The target is a zinc/iron-chelating domain-containing protein from Myxococcota.

Target sequence: MTLPVLDERIEARARSTREAHPWWPCANGCDLCCRSLPRLPEMTAAEWERLRDAIDALPADVREAIRTRTDEAPFAGPLTCPMLDRERGSCLVYEARPIVCRTYGFYAERDAGLHCNQVTLAVEDNDRDGTVVWGNGETIADDMKPFGEVISLRTWMNR

Starting minibinder: MIFDVEHRGRRYRVDVDVEREETPRGVRYVVFVKLRDLDGDDDDEEDFILTLPEPFYYPKLHEIILDFIARR

Predicted complex (target, then binder):
């Protein structure tokens, strides 16, 4: 298991859900979860290396803004993701997103949905027969074990 | 619950675990499905979760599983 392989499996799950359910609210261009994070994203070492490389490729003023926003972020939300282009409503590093950002909106666990209230409401309104297929978040967590320790964005950036 | 299914000559083992869940809107059934391609490698396992409004029965679950396999 590698990050690109895991990315494709998650995207395939997300694509299947959007194709089966035209009313699905999660799509590229939605920034609701990015504006209301409970905390800064956490990620493995492998995810950080990919994200760091993407941040390093951004213009210098953008990189400095991300660092400043990360350093100034509160420990508890709601908070806006440092990587959100707040004017455009898009992620500055979309193709390098951590796994948690890719699964959110499409995955569940035994005790919780991994999605925002807009998804909850849409499913309640449109899926009385229970036809939605959710990805299993516990399996994702298992697949990520080889990728290293899970640490916050703030800690990764200050190393 | 464990059973096998066949699609286009390939065999799959299905492992189902069910939890009953109370929500503010009523009872629902959370169904954890593991699907293993018996003709593939041990790493050819997929899983997914369904949230059903009523207790499932075998013909309905079997139909959902075959539809999932066909869409892979």
């Amino acid at each position: 298991m590698t990050l690109p392989v895991l990315d494709e499996r998650i995207e395939a799950r997300a694509r299947s859900t959007r194709e089966a359910h035209p009313w699905w609210p999660c799509a590229n261009g939605c920034d609701l979860c990015c504006r209301s994070l409970p905390r800064l994203p956490e990620m493995t070492a492998a995810e950080w290396e990919r994200l760091r490389d993407a941040i390093d490729a951004l213009p210098a003023d953008v990189r400095e803004a991300i660092r400043t926003r990360t350093d100034e972020a509160p420990f508890a939300g709601p908070l806006t993701c440092p990587m959100l282009d707040r004017e455009r409503g898009s992620c500055l590093v979309y193709e390098a997103r951590p796994i948690v950002c890719r699964t959110y909106g499409f995955y569940a666990e035994r005790d919780a949905g991994l999605h925002c209230n807009q998804v909850t409401l849409a499913v309640e309104d449109n899926d009385r027969d229970g036809t939605v297929v959710w990805g299993n978040g516990e399996t994702i967590a298992d697949d990520m074990k080889p990728f290293g320790e899970v640490i916050s964005l703030r800690t990764w950036m200050n190393r | 619950m464990i059973f096998d299914v066949e699609h286009r000559g390939r065999r799959y083992r299905v492992d189902v675990d069910v939890e009953r869940e109370e929500t503010p809107r009523g009872v629902r059934y959370v169904v954890f499905v593991k699907l293993r391609d018996l003709d593939g490698d041990d790493d050819d396992e997929e899983d997914f979760i369904l949230t059903l409004p009523e207790p499932f029965y075998y013909p309905k679950l079997h139909e959902i599983i075959l539809d999932f396999i066909a869409r892979r």

All structures and binding outcomes here are computed predictions, not measurements.

## Round 1: positions 32 and 50

With F32→R and L50→S, the binder is predicted to bind far less readily than the starting design, which remains the baseline. Binder F32, on strand 3, normally lies against target R110, and L50, on strand 4, against target V133. The variant cannot be placed reliably, so its contacts are unknown. Serine gives up a hydrophobic contact, but arginine may contribute too.

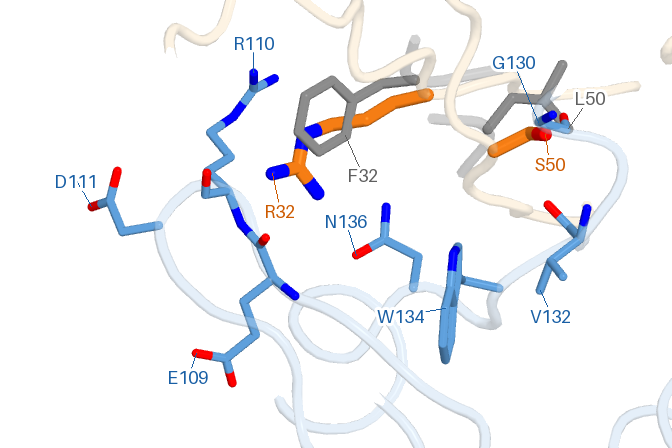
F32→R and L50→S laid onto the earlier pose near target R110, V132 and W134, with old side chains gray, new ones orange and target residues blue. In every panel, a dashed line is a polar contact in that particular model; the text counts only contacts that most of the models share.

## Round 2: positions 49 and 50

The modelled interaction of the I49→L, L50→E variant is much weaker than the baseline's, and both edits are dropped. Binder I49 touches target A108, W134 and N136, and its backbone hydrogen-bonds to that of W134. No dependable pose emerges. Leucine may fit this site less well, and glutamate is a poor partner for the target's nonpolar V133.

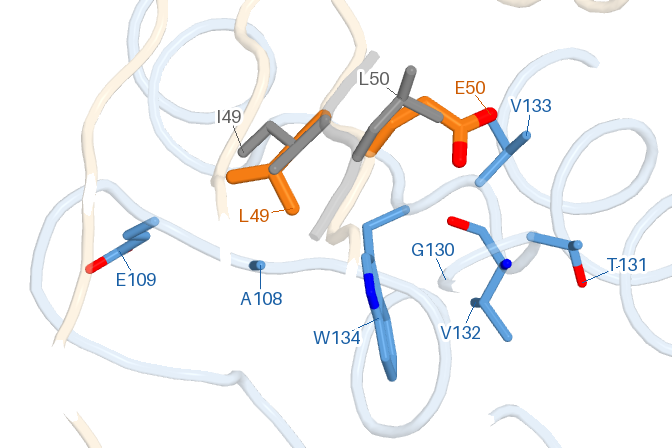
I49→L and L50→E laid onto the earlier pose near target A108, V133 and W134.

## Round 3: positions 19 and 50

E19→G with L50→K is predicted to reduce affinity sharply, so the baseline stands. Glycine removes the strand 2 side chain that forms a salt bridge with target R110, while lysine puts a charge where leucine met target V133. The pose is again uncertain, but the losses all share a polar replacement at 50, suggesting that this position needs a hydrophobe.

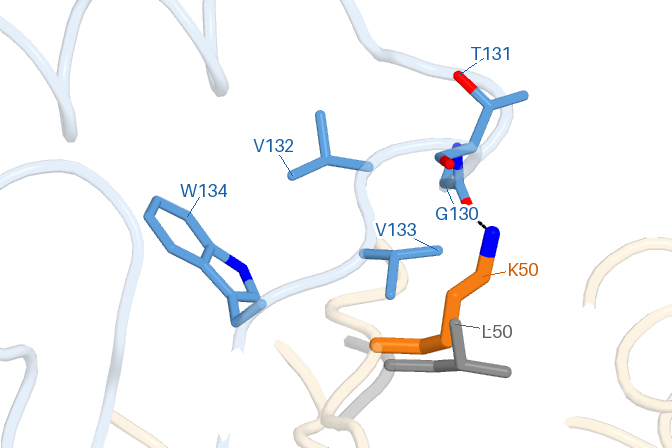
L50→K near target T131, V133 and W134.

## Round 4: positions 21 and 60

The E21→D, K60→R variant behaves in the model much like the baseline and is not kept. On strand 2, E21 only grazes target R110, and the shorter aspartate makes no lasting contact. On the binder's helix, R60 turns a glancing contact with target D129 into a hydrogen bond to its backbone, without net benefit.

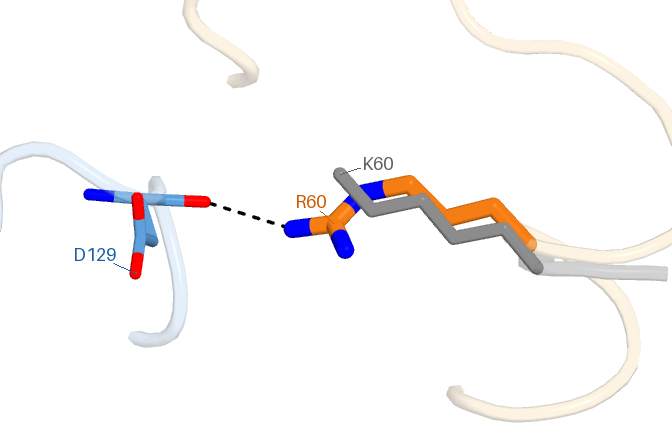
K60→R beside target D129.

## Round 5: positions 47 and 49

With D47→S and I49→H, the predicted association deteriorates badly, and neither edit stays. Binder D47, on strand 4, rests against target N136 and T139 and hydrogen-bonds to both. Serine may be too short to do this, and histidine puts a polar ring into the site that I49 fills beside target W134. With no reliable pose, either explanation remains possible.

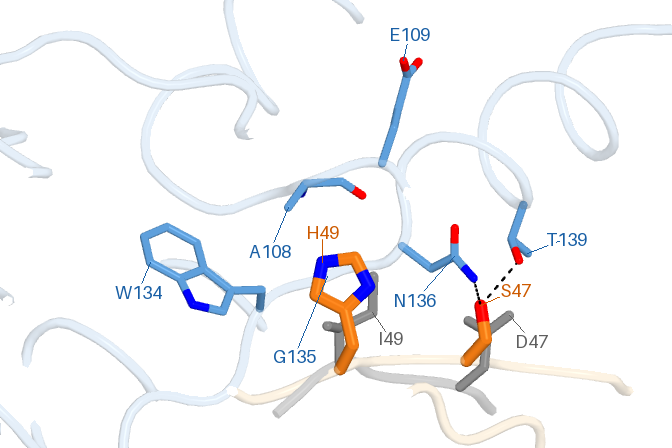
D47→S and I49→H near target A108, W134, N136 and T139.

## Round 6: positions 21 and 48

With E21→Y and F48→I, the binder is expected to bind about as before, and the baseline is unchanged. Y21 brushes target D111 in place of R110. On strand 4, I48 preserves the contact that phenylalanine made with target V133, so an aromatic ring seems unnecessary here.

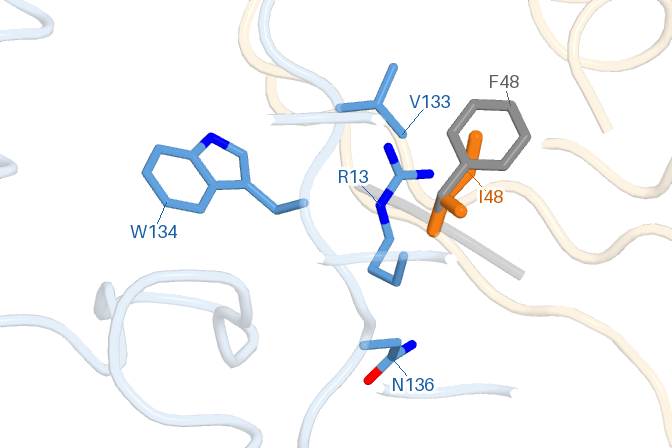
F48→I near target R13, V133 and W134.

## Round 7: positions 47 and 51

The D47→T, T51→S variant roughly keeps the baseline's computed strength and is set aside. T47 still touches target N136 and hydrogen-bonds to T139, so a negative charge appears dispensable at this position. Farther along strand 4, T51 only skims target G130 and W134, and serine retains just the light contact with G130.

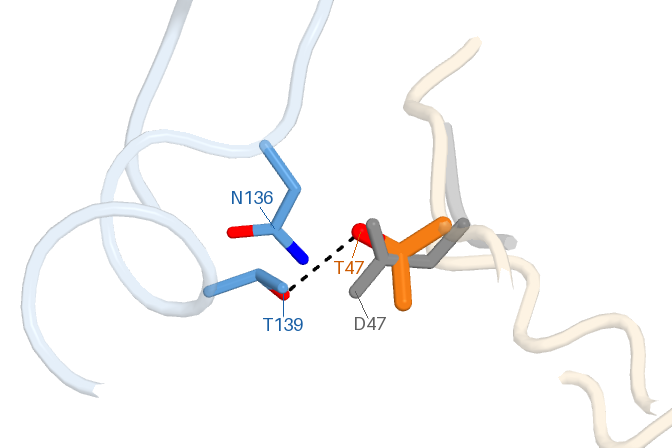
D47→T beside target N136 and T139.

## Round 8: positions 32 and 47

F32→R with D47→E is classed as strongly affinity-reducing in the prediction, and both are discarded. Arginine replaces the ring lying against target R110. Glutamate keeps the charge of D47, but its extra length could misplace the hydrogen bonds to target N136 and T139. The model settles on no clear arrangement, and the effects cannot be separated.

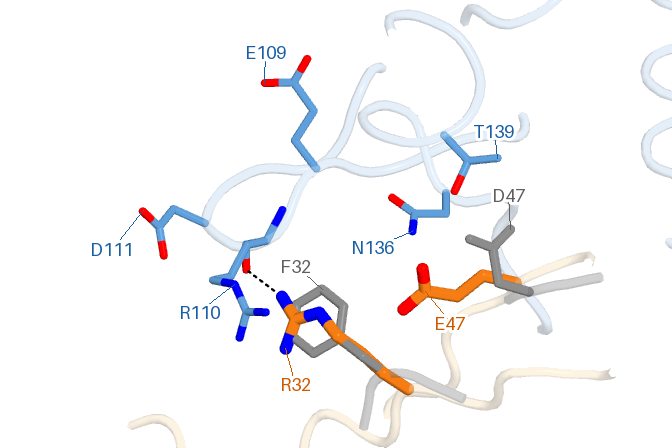
D47→E and F32→R near target R110, N136 and T139.

## Round 9: positions 32 and 50

The F32→Y, L50→P variant is modelled as a poorer binder, leaving the baseline in place. Its pose is unresolved. Tyrosine adds a hydroxyl near target R110, while proline removes both the leucine that meets target V133 and a backbone NH from strand 4. Proline is the likelier culprit, given the earlier losses involving 50.

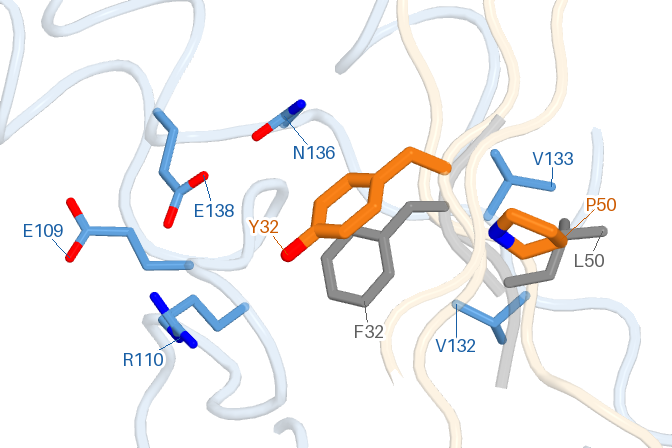
F32→Y and L50→P near target R110, V133 and N136.

## Round 10: positions 48 and 52

With F48→Y and L52→Y, the computed association weakens, and the pair is dropped. Binder F48 lies against target V133, and L52 against the target's loop at G130. The variant has no trustworthy pose. A hydroxyl may be unwelcome beside the valine, or a rigid ring may crowd the loop.

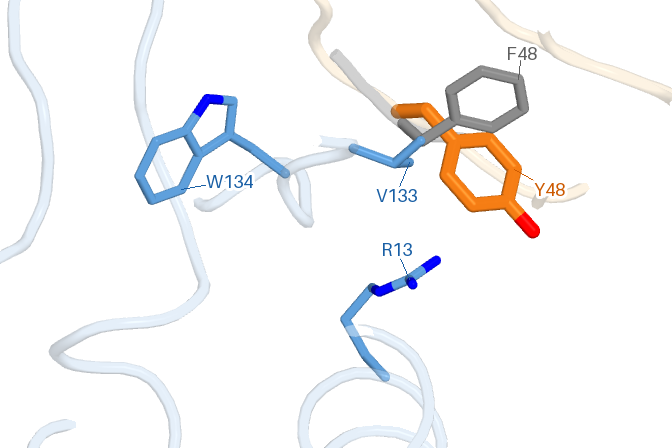
F48→Y near target R13, V133 and W134.

## Round 11: positions 21 and 32

With E21→L and F32→L, the binder is predicted to bind more readily, and this becomes the baseline. L21 settles against target D111, while L32 only grazes target R110 and N136. Binder V30 now meets R110 and I49 reaches target E109, although D47 loses its close fit against T139. Trading an acid near D111 for leucine, with a smaller neighbor at 32, may let the sheet sit better on this loop. Neither edit is tested alone.

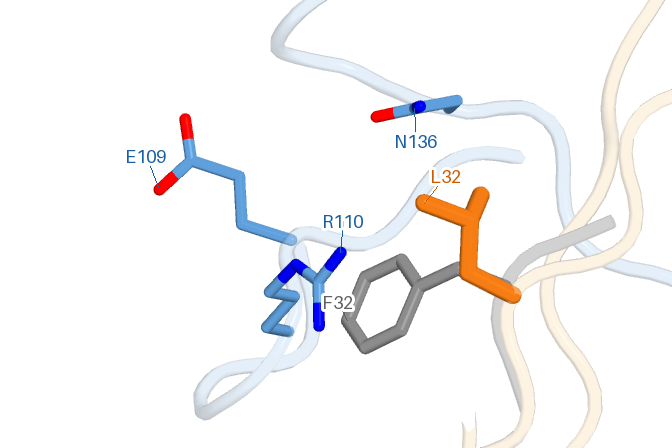
F32→L near target E109, R110 and N136.

## Round 12: positions 49 and 64

The predicted interaction of the I49→L, I64→E variant falls far below the baseline's, and it is rejected. The variant cannot be positioned with any certainty. Binder I64, on the helix, lightly touches target T131 and V133, an awkward place for a charge. Every replacement of I49 has also accompanied a large loss, so its β-branched shape may support the backbone pairing with target W134, though another edit was always present.

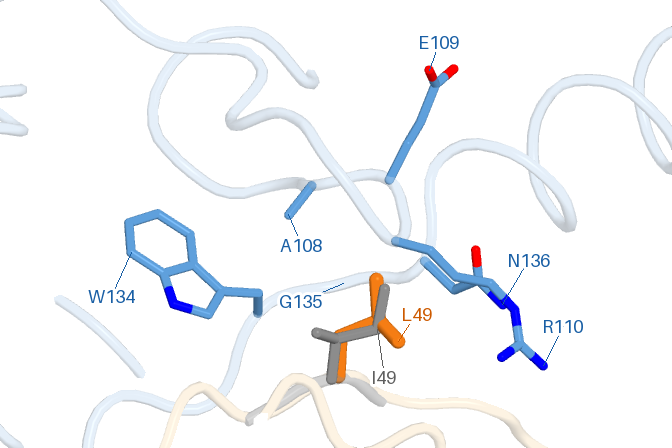
I49→L laid onto the earlier pose near target A108, W134 and N136.

## Round 13: positions 25 and 53

R25→F with P53→F is predicted to lower affinity greatly, and neither is retained. Both sit in binder loops. R25 forms a salt bridge with target E124, which F25 merely brushes. P53 rests on target D129, whereas F53 only skims target D127 and R128, and binder K60 takes up contact with D129. Aromatic rings probably suit this charged surface poorly.

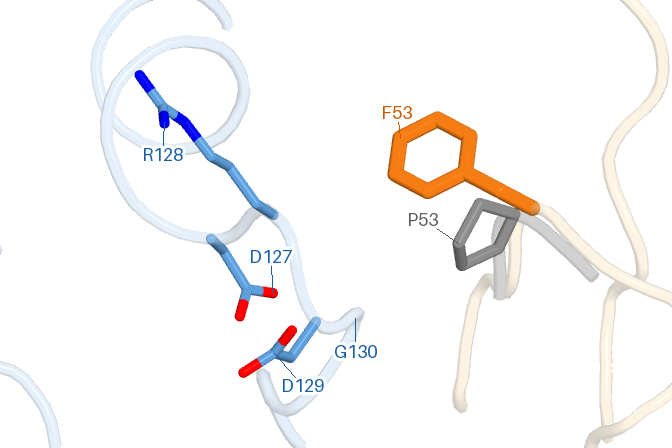
P53→F near target D127, R128 and D129.

## Round 14: positions 32 and 51

The L32→R, T51→Y variant is computed to be about equivalent to the baseline, which stays. Y51 lies against target A108 and W134 and hydrogen-bonds to the backbone of E109. However, R32 brings a positive charge near target R110, binder D17 loses its salt bridge to R110, and I49 loses contact with E109. Gains and losses may cancel. Arginine at 32 is evidently tolerable in this setting, so it need not explain the losses in rounds 1 and 8.

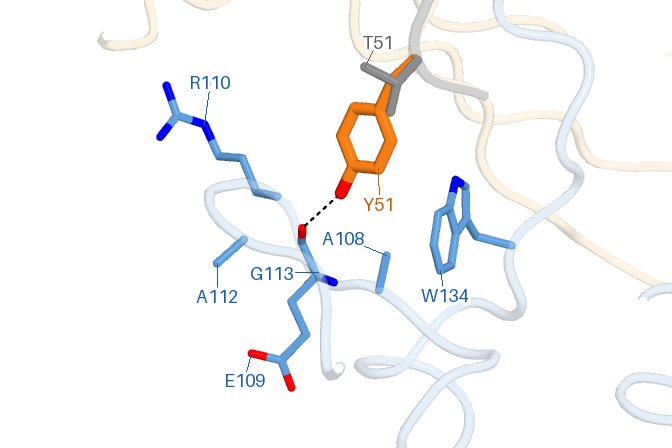
T51→Y near target A108, E109 and W134.

## Round 15: positions 52 and 53

With L52→K and P53→R, the predicted association improves, and both edits join the baseline. K52 keeps the contact with target G130 and extends it to D129, while R53 finds no stable partner. Elsewhere, binder L21 meets target R110, F48 meets target R13 and L50 meets target T131, though the D17 salt bridge to R110 goes. Flexible, positive side chains plausibly suit this acidic loop better than the rings tried earlier.

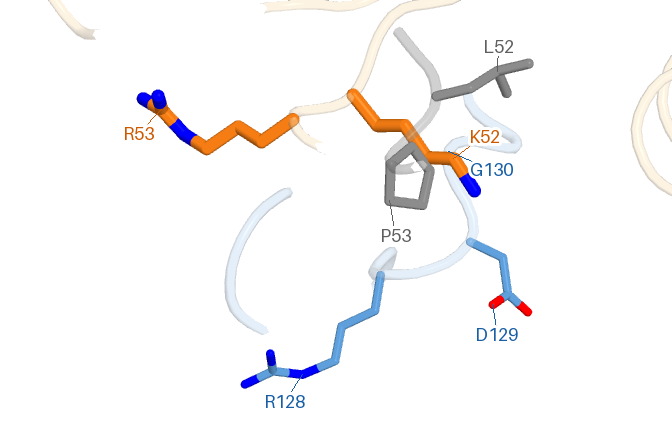
L52→K and P53→R near target R128, D129 and G130.

## Round 16: positions 51 and 62

With T51→I and H62→R, the binder is expected to bind more readily, giving a new baseline. I51 sits firmly against target W134, which threonine only grazed. Position 62, on the helix, stays clear of the target with either residue, so the hydrophobic contact is the likelier cause, though it is not isolated. Binder R28 gains a salt bridge to target E124, and K52 a hydrogen bond to the backbone of D129. Meanwhile R53 nears the positive target R128, and the contacts just gained by L21, F48 and L50 disappear.

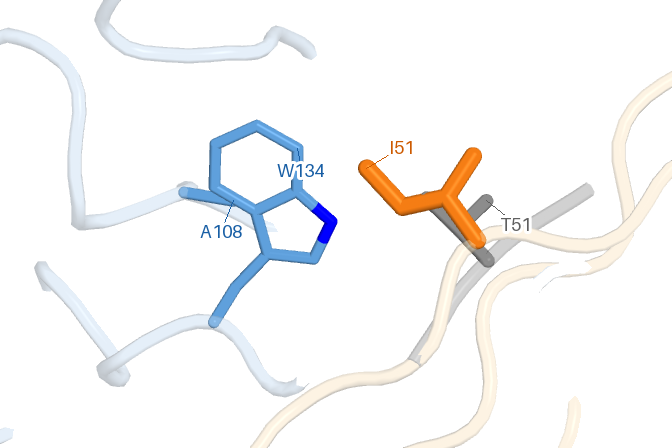
T51→I beside target A108 and W134.

## Round 17: positions 14 and 68

The V14→A, F68→Y variant loses modelled strength against the baseline and is not adopted. Binder position 14, on strand 2, makes no sustained target contact either way. Y68, on the helix, touches target V133 just as F68 does, and binder I49 even gains contact with W134. The contacts do not explain the loss.

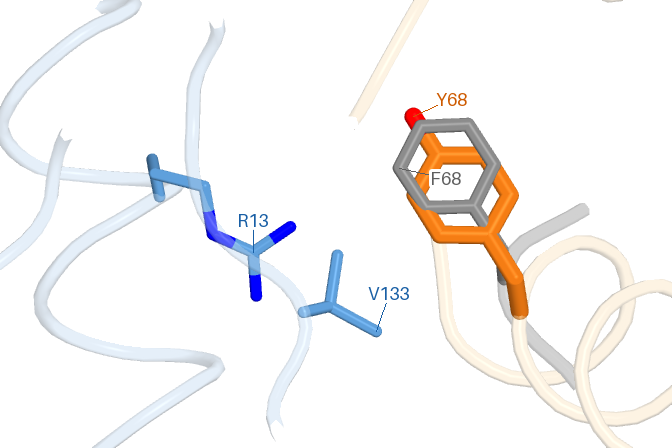
F68→Y near target R13 and V133.

## What the target wants

The best design comes from round 16 and carries E21→L, F32→L, T51→I, L52→K, P53→R and H62→R. It is predicted to bind far better than the start, with a confidently modelled interface.

Final sequence: MIFDVEHRGRRYRVDVDVERLETPRGVRYVVLVKLRDLDGDDDDEEDFILIKREPFYYPKLREIILDFIARR

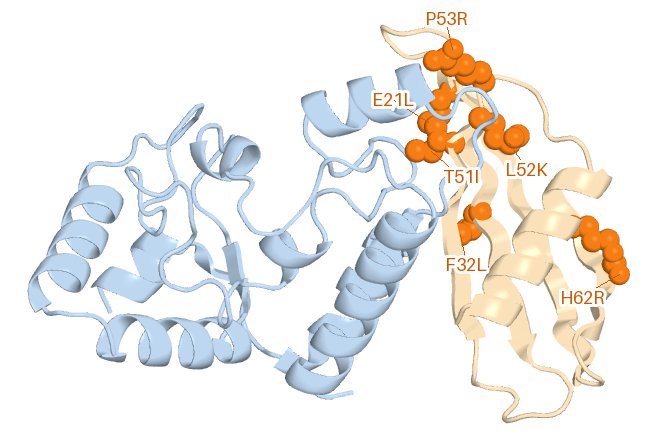
The final complex, with the target pale blue, the binder pale orange and side chains that differ from the start as orange spheres.

The predictions favor an interface built on binder strand 4, with I49 pairing its backbone with target W134 and I51 lying against that tryptophan. Target V133 wants nonpolar partners, supplied by binder F48, L50 and F68, with I64 nearby on target T131. Isoleucine also serves at 48. At 47, aspartate or threonine provides a short hydrogen-bonding side chain beside target N136 and T139.

Around this core, the predictions favor positive residues facing the target's acids. In the final model, binder R25, R28 and R53 form salt bridges with target E124, and K52 hydrogen-bonds to the backbone of D129. At the target's R110–D111 loop, binder E19 supplies a salt bridge while L21 and V30 provide nonpolar contact, with leucine alongside at 32.

The changes to avoid, bearing in mind that all were tested in pairs, are polar residues or proline at 50, replacement of I49, serine or glutamate at 47, and a charge at 64. Tyrosine at 48, 52 or 68 and phenylalanine at 25 or 53 also accompany weaker predicted binding.